User: A phenylalanine sits on a strand at the heart of this site, on a bacterial toxin of the AbiEii/AbiGii nucleotidyl transferase family. How does a 94-residue minibinder engage it?

Target: MAKRQLTPEFREFLACLNRAGVEYLLVGGYAVNHYGYHRFTEDIDFWIAVSDDNFDRLLAAIRDFFGEDLAGLDKKFLQNNESLFLGGVPNKIEVFKHASGLEFSQAYPRRVETTIDGEPVKMICLTDLKTNKRASGRNKDLADLDNLP

Starting binder: MSLEDKLLQALARPDLNEAVRLAEEILKENPNDRIAKRVLKFKEGGLVFFDLEKLKAIIYYGKRPGGKPKKVDEVEDEEGNRFELYEFEDASSQ

Here is the predicted structure of the unmutated complex.
Amino acid sequence: MAKRQLTPEFREFLACLNRAGVEYLLVGGYAVNHYGYHRFTEDIDFWIAVSDDNFDRLLAAIRDFFGEDLAGLDKKFLQNNESLFLGGVPNKIEVFKHASGLEFSQAYPRRVETTIDGEPVKMICLTDLKTNKRASGRNKDLADLDNLP
Amino acid sequence: MSLEDKLLQALARPDLNEAVRLAEEILKENPNDRIAKRVLKFKEGGLVFFDLEKLKAIIYYGKRPGGKPKKVDEVEDEEGNRFELYEFEDASSQ
Repeated sequence: MAKRQLTPEFREFLACLNRAGVEYLLVGGYAVNHYGYHRFTEDIDFWIAVSDDNFDRLLAAIRDFFGEDLAGLDKKFLQNNESLFLGGVPNKIEVFKHASGLEFSQAYPRRVETTIDGEPVKMICLTDLKTNKRASGRNKDLADLDNLP
Repeated sequence: MSLEDKLLQALARPDLNEAVRLAEEILKENPNDRIAKRVLKFKEGGLVFFDLEKLKAIIYYGKRPGGKPKKVDEVEDEEGNRFELYEFEDASSQ
């Protein structure tokens, strides 16, 4: 039996994003693992397009995930906030608007479409992942960069 | 820095494990501390922590909440950072 990469909760959220047609890129530790540097990661990171239409799609995905509207989490909230974190201990889902060193409109057409645990995923390409890690410059980012092909 | 400020910073980071540890520590000395009590209730229906200065929202939950969040607090730390807290109402408690 193949090793599971996604928790059931992470897989469910990813499925919600896909069903709603959200424009997102999977980045961070899961992308690093995809490109061959297999290291522990607790969080799942989604970089999203900044547009009113994509915010509507994201809200639909979040409603699907929680089973109900979360009053107060609306388009104005998404317009005014850089990031949203969902989850309990120890794992969290991160959704955010800006990735250091990159523009979403340019990175998205370069995306890699693949699967993780049988779930479709839109993933940052390797070149852009390296650009992001270099621009971020934290010790963990530079360690990731050193270990990517 | 006060324990409550440390708690707010842990929530904003986010670091829920540290936030829970700090909330428990606070309650040992002040059993009626509002913020610490709200932090520990996340397991019942979730807690939205909103950092107004950094424009960051964090939804903590033990089980996935399904109800409407209701604003229950506003706090300011020693540095002037402002936060809002929301709790989810359990529909079954109606």

Reply: The binder's second strand pairs with the target strand carrying that residue, Phe85, while nearby loops reach the target's helices. All structures and binding effects here are computed, not measured.

User: The first round is L16M. The binder's Leu16, in its second helix, rests against target Gly88 and Val89. Is the variant predicted to bind more tightly?

Reply: Yes, much more tightly, and it becomes the current lead. Met16 keeps only the Val89 contact. A flexible, unbranched chain may fit this loop more comfortably, though the contacts alone don't explain the gain.

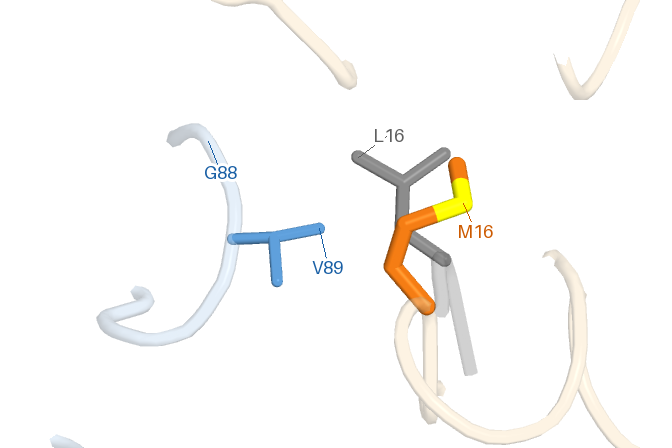
L16M beside target Gly88 and Val89, with the old side chain gray, the new one orange and target residues blue. The close-ups each come from a single predicted structure, whose polar contacts are dashed; the text counts only contacts that most of the models share.

User: Next is I58A/K68R. Binder Ile58 lies against target Phe85, and binder Lys68 against target Ala71. Is predicted binding impaired?

Reply: Yes, severely. No reliable pose emerges, so new contacts can't be described. Alanine would remove much of the hydrophobic cover on Phe85, but neither swap can be blamed separately.

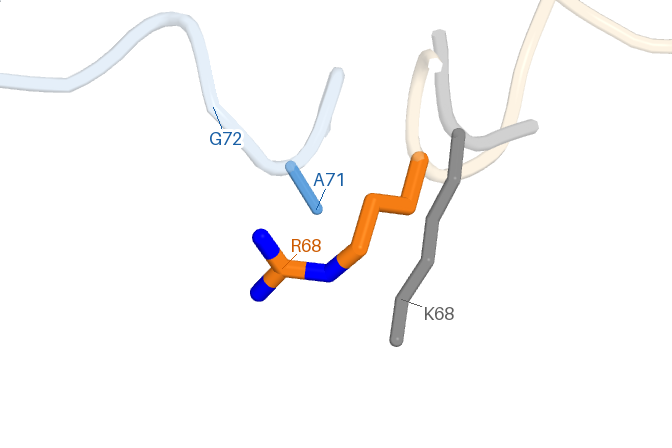
K68R near target Ala71 and Gly72.

User: Binder Leu55 touches target Asn81 and forms backbone hydrogen bonds with Glu82 and Ser83. In which direction does L55E push predicted binding?

Reply: Downward, so the current lead stays. Glu55 keeps those contacts, and binder Tyr61 gains one with target Phe65. An acid near the target's Glu82 may be unfavorable in this setting, but the contacts show no clear cause.

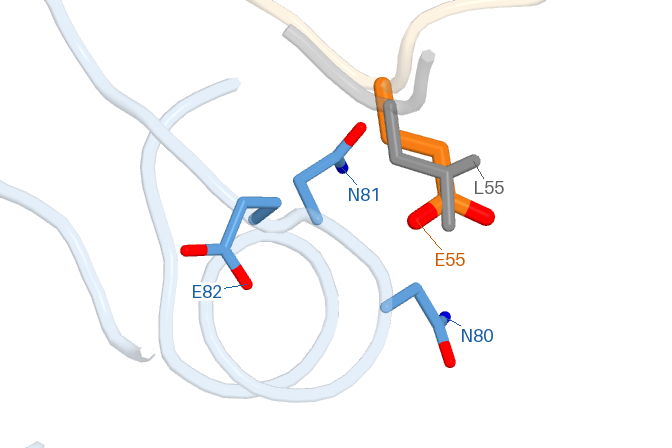
L55E with target Asn80, Asn81 and Glu82.

User: What about F50T/L55E? The binder's Phe50, on its first strand, leans on target Phe77, and Leu55 sits by target Asn81. Is tighter binding expected?

Reply: Yes, far tighter, and both swaps enter the current lead. Thr50 only grazes Phe77, while Glu55 preserves the strand pairing. Since L55E alone loses ground, the threonine appears responsible, at least alongside Glu55. Perhaps a smaller side chain that suits strands lets the surfaces settle together.

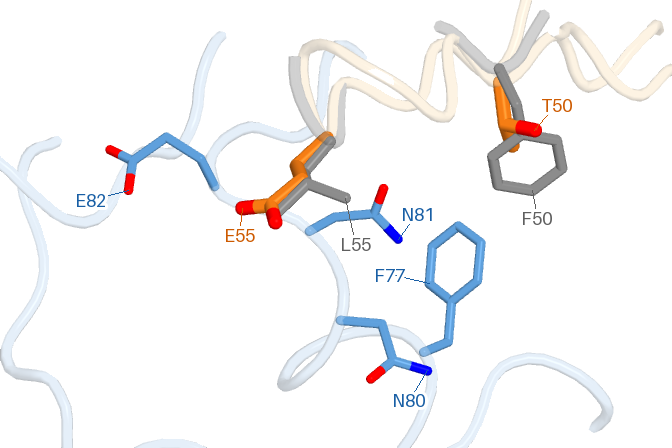
F50T/L55E with target Phe77, Asn80, Asn81 and Glu82.

User: Binder Phe42, in the third helix, contacts target Val89. Does F42V impair modelled binding?

Reply: Yes, and the swap is dropped. Val42 makes no lasting contact with the target, probably because it is too short to reach Val89.

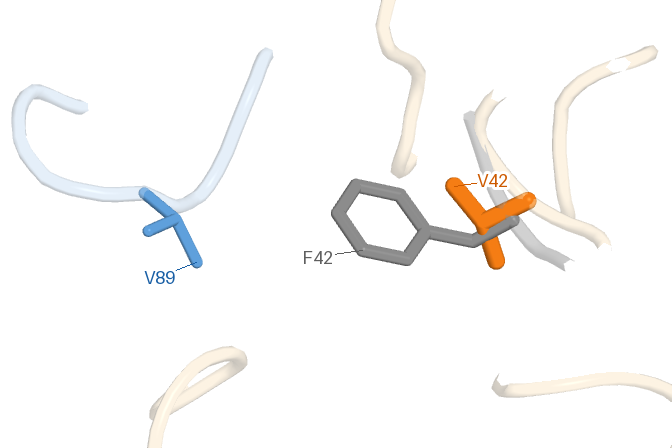
F42V near target Val89.

User: The binder's loop residue Pro14 nestles against target Phe85 and Lys92. Which way does P14G move the prediction?

Reply: Sharply downward, with no trustworthy pose. Glycine removes the ring that meets Phe85 and likely loosens the loop that proline holds in shape.

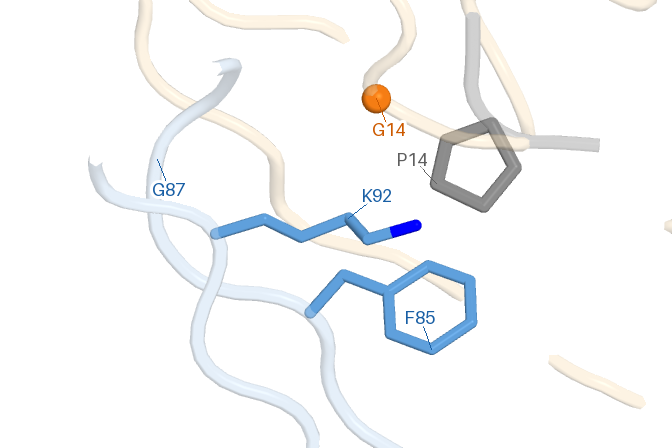
P14G with target Phe85, Gly87 and Lys92.

User: Binder Arg64, also in a loop, forms salt bridges with target Glu9 and Glu12, hydrogen-bonds to the Phe65 backbone, and lies along Phe65 and Phe66. Is R64Q predicted to bind more tightly?

Reply: No, binding is predicted to be far weaker. Gln64 touches Phe66 and bonds to its backbone, but the salt bridges and the hold on Phe65 are gone. Losing these together may explain the drop.

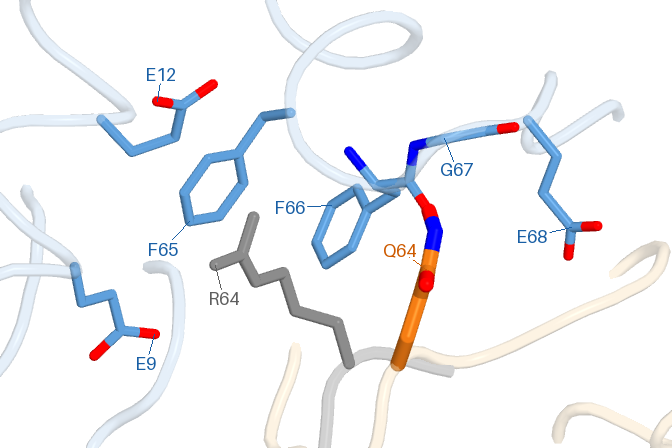
R64Q with target Glu9, Glu12, Phe65 and Phe66.

User: Now Y61S/D90E. Binder Tyr61 hydrogen-bonds to target Glu9, fits against Phe66, Leu86 and Gly87, and pairs with the Gly87 backbone. Binder Asp90 has no stable target contact. Is computed binding impaired?

Reply: Yes, heavily, and the binder can't be placed with confidence. Losing a ring that spans the target's helices and strand is the likelier cause, although the swaps aren't tested apart.

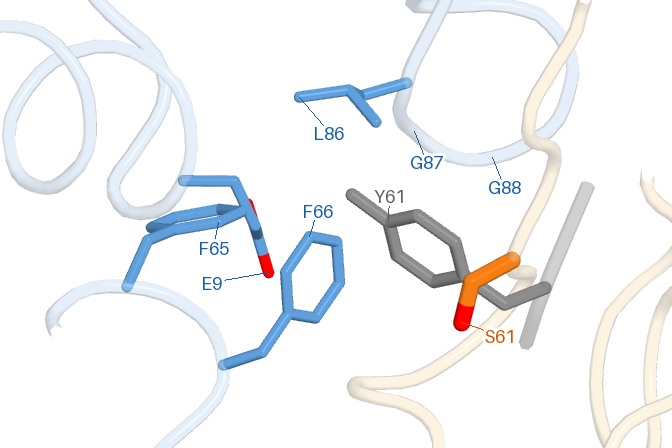
Y61S with target Glu9, Phe65, Phe66, Leu86 and Gly87.

User: Binder Ala57 touches target Phe77, and its backbone pairs with Ser83 and Phe85. Where does A57S send predicted binding?

Reply: Steeply down. Ser57 keeps those contacts and adds a hydrogen bond to target Asn81. Elsewhere, binder Gly67 gains a backbone bond to target Glu68, while binder Glu55 loses touch with Asn81. Burying a hydroxyl beside Phe77 may cost more than the new bonds repay.

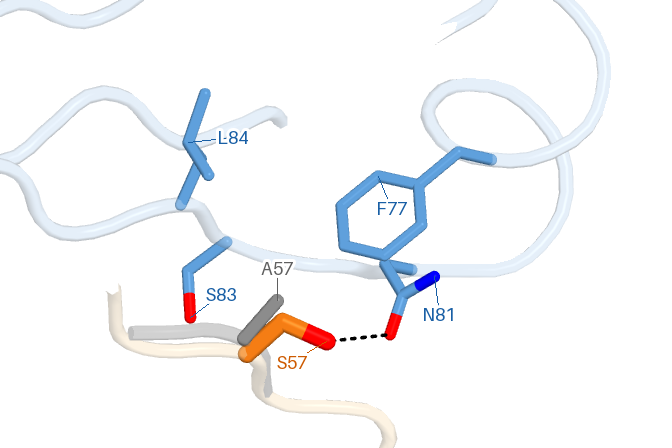
A57S with target Phe77, Asn81, Ser83 and Leu84.

User: A57T/G67K changes that same alanine by target Phe77, along with binder Gly67, which skims target Asp69 and Leu70. Does the predicted grip tighten?

Reply: No, it weakens greatly. Thr57 also bonds to Asn81 and adds contact with target Leu84, while Lys67 only brushes target Glu68 and Leu70. This fits a dislike of hydroxyls at position 57, but replacing the loop glycine could also contribute.

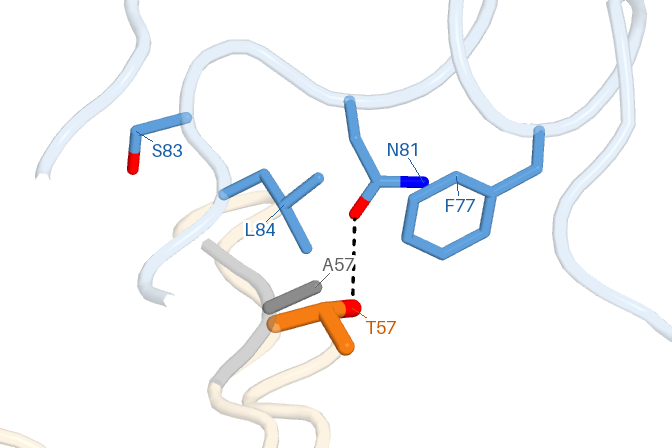
A57T with target Phe77, Asn81, Ser83 and Leu84.

User: Binder Tyr60, on the pairing strand, hardly meets target Gly87. Is Y60Q expected to impair binding?

Reply: Yes, badly. The pose shifts, leaving Gln60 in faint contact with target Phe85. Direct contacts don't account for this; the tyrosine may support the binder's own fold.

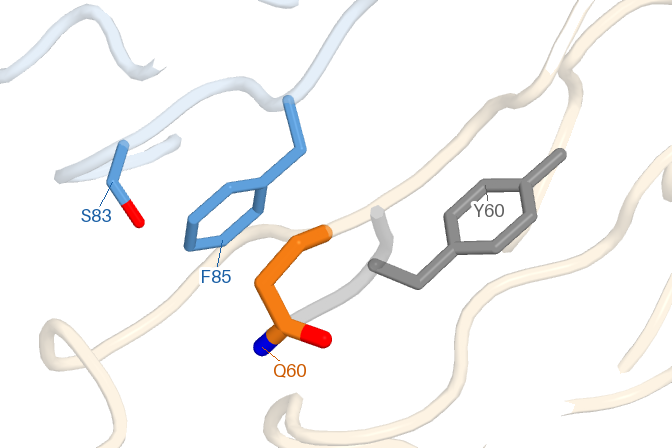
Y60Q near target Ser83 and Phe85, with the old binder laid onto the new pose.

User: In the current lead, binder Pro69 on the third strand rests on target Gly72. In which direction does P69M push predicted binding?

Reply: Upward, making this the current lead. Met69 keeps Gly72, reaches target Phe77 and forms a backbone hydrogen bond with target Ala71. Binder Gly67 also bonds to that backbone, while binder Glu55 and Ala57 gain contact with target Glu82 and Asn81, respectively. Methionine plausibly helps by supplying both hydrophobic reach and the backbone NH that proline lacks.

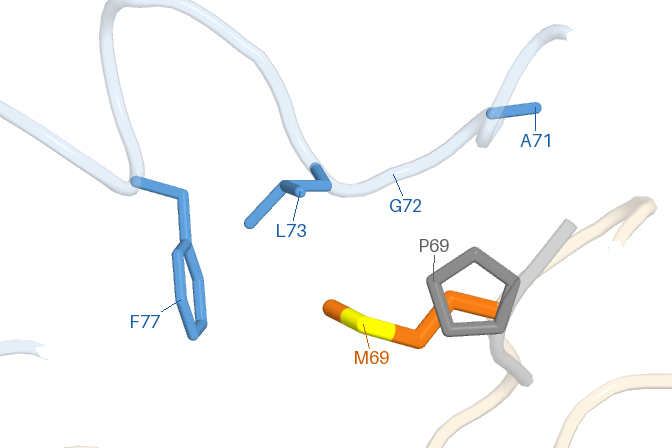
P69M with target Ala71, Gly72, Leu73 and Phe77.

User: R64H replaces the binder arginine that bridges to target Glu9 and Glu12 and lies along Phe65 and Phe66. Is tighter binding predicted?

Reply: No, it is essentially unchanged, so Arg64 stays. His64 loses the salt bridges but retains both phenylalanines and the bond to the Phe65 backbone. Glutamine loses Phe65 as well, which suggests that this hold matters more than charge, though the two swaps are made on different leads.

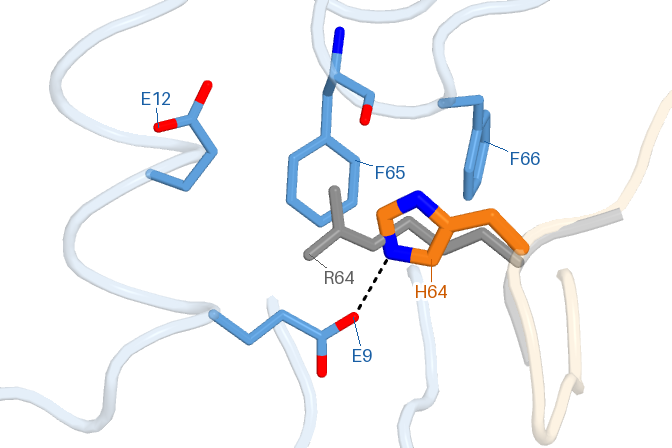
R64H with target Glu9, Glu12, Phe65 and Phe66.

User: Consider E55L/G66S. Binder Glu55 touches target Asn81 and Glu82 and pairs with the Glu82 and Ser83 backbone. Binder Gly66 grazes target Glu68 and Leu70. Is modelled binding impaired?

Reply: Yes, greatly. The pose shifts: Leu55 gives up that pairing, bonds to Asn81 through backbone and lies against Ser83 and Phe85, while Ser66 just brushes target Phe66. Binder Lys56 takes over the Phe77 contact from Thr50 and Ala57 and pairs with Phe85, suggesting the strand has slipped. Leucine pairs normally in earlier designs, so the lost glycine is a suspect, but it isn't isolated.

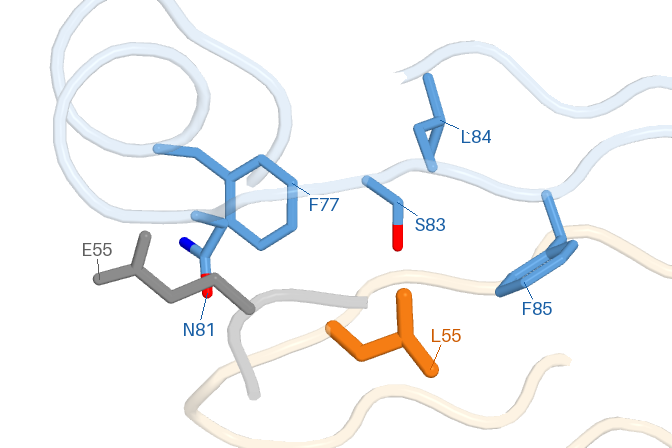
E55L with target Phe77, Asn81, Ser83 and Phe85, with the old binder laid onto the new pose.

User: P14W/E55T alters the binder proline against target Phe85 and Lys92, and the binder glutamate paired with target Glu82 and Ser83. Which way does predicted binding go?

Reply: Far downward. Trp14 spreads over target Phe85, Leu86 and Val89 through Lys92, bonding to the Gly87 and Asn91 backbone. But the pose shifts, Thr55 trades its pairing for contact with Phe85, and binder Phe42 and Thr50 lose their target partners. Either swap could displace the strand, and the broader contact apparently doesn't compensate.

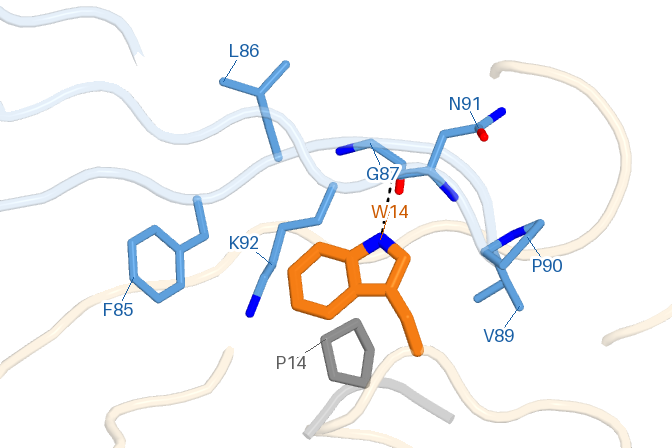
P14W with target Phe85, Gly87, Val89, Asn91 and Lys92, with the old binder laid onto the new pose.

User: Which design is best overall?

Reply: The one carrying L16M/F50T/L55E/P69M. It has a confidently modelled interface and is predicted to bind far better than the start.

Final binder: MSLEDKLLQALARPDMNEAVRLAEEILKENPNDRIAKRVLKFKEGGLVFTDLEKEKAIIYYGKRPGGKMKKVDEVEDEEGNRFELYEFEDASSQ

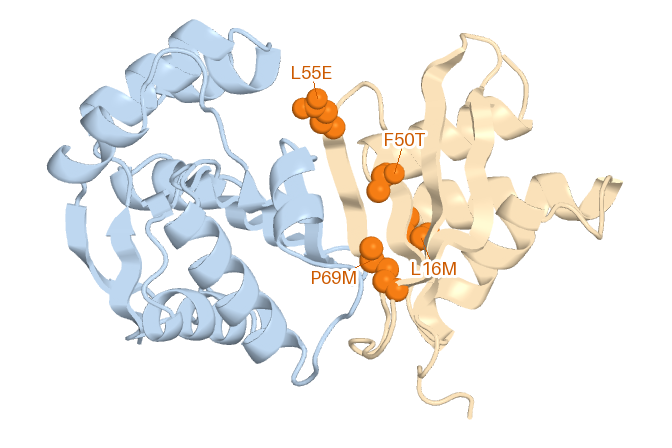
The final complex, with the target pale blue, the binder pale orange and side chains that differ from the start as orange spheres.

User: So what does this target want from a binder?

Reply: The predictions favor a strand, binder positions 55 to 61, paired in register with target Glu82 through Gly87. It works best with small, nonpolar Ala57, hydrophobic Ile58 and Ile59, and aromatic Tyr60 and Tyr61. Glu55 is favored only in company with Thr50.

Around that strand, they favor the binder's compact Pro14 on target Phe85, Met16 and Phe42 on target Val89, and small Thr50 and long Met69 by target Phe77. Binder position 64 takes arginine or histidine, either of which holds target Phe65 and Phe66.

They disfavor hydroxyls at binder position 57, glycine at 14, valine at 42, glutamine at 60 or 64, and swaps that shift the strand, however much new contact those bring. Changes to binder Ile58, Tyr61, Gly66 and Gly67 also warrant caution, though each fares poorly only as part of a pair.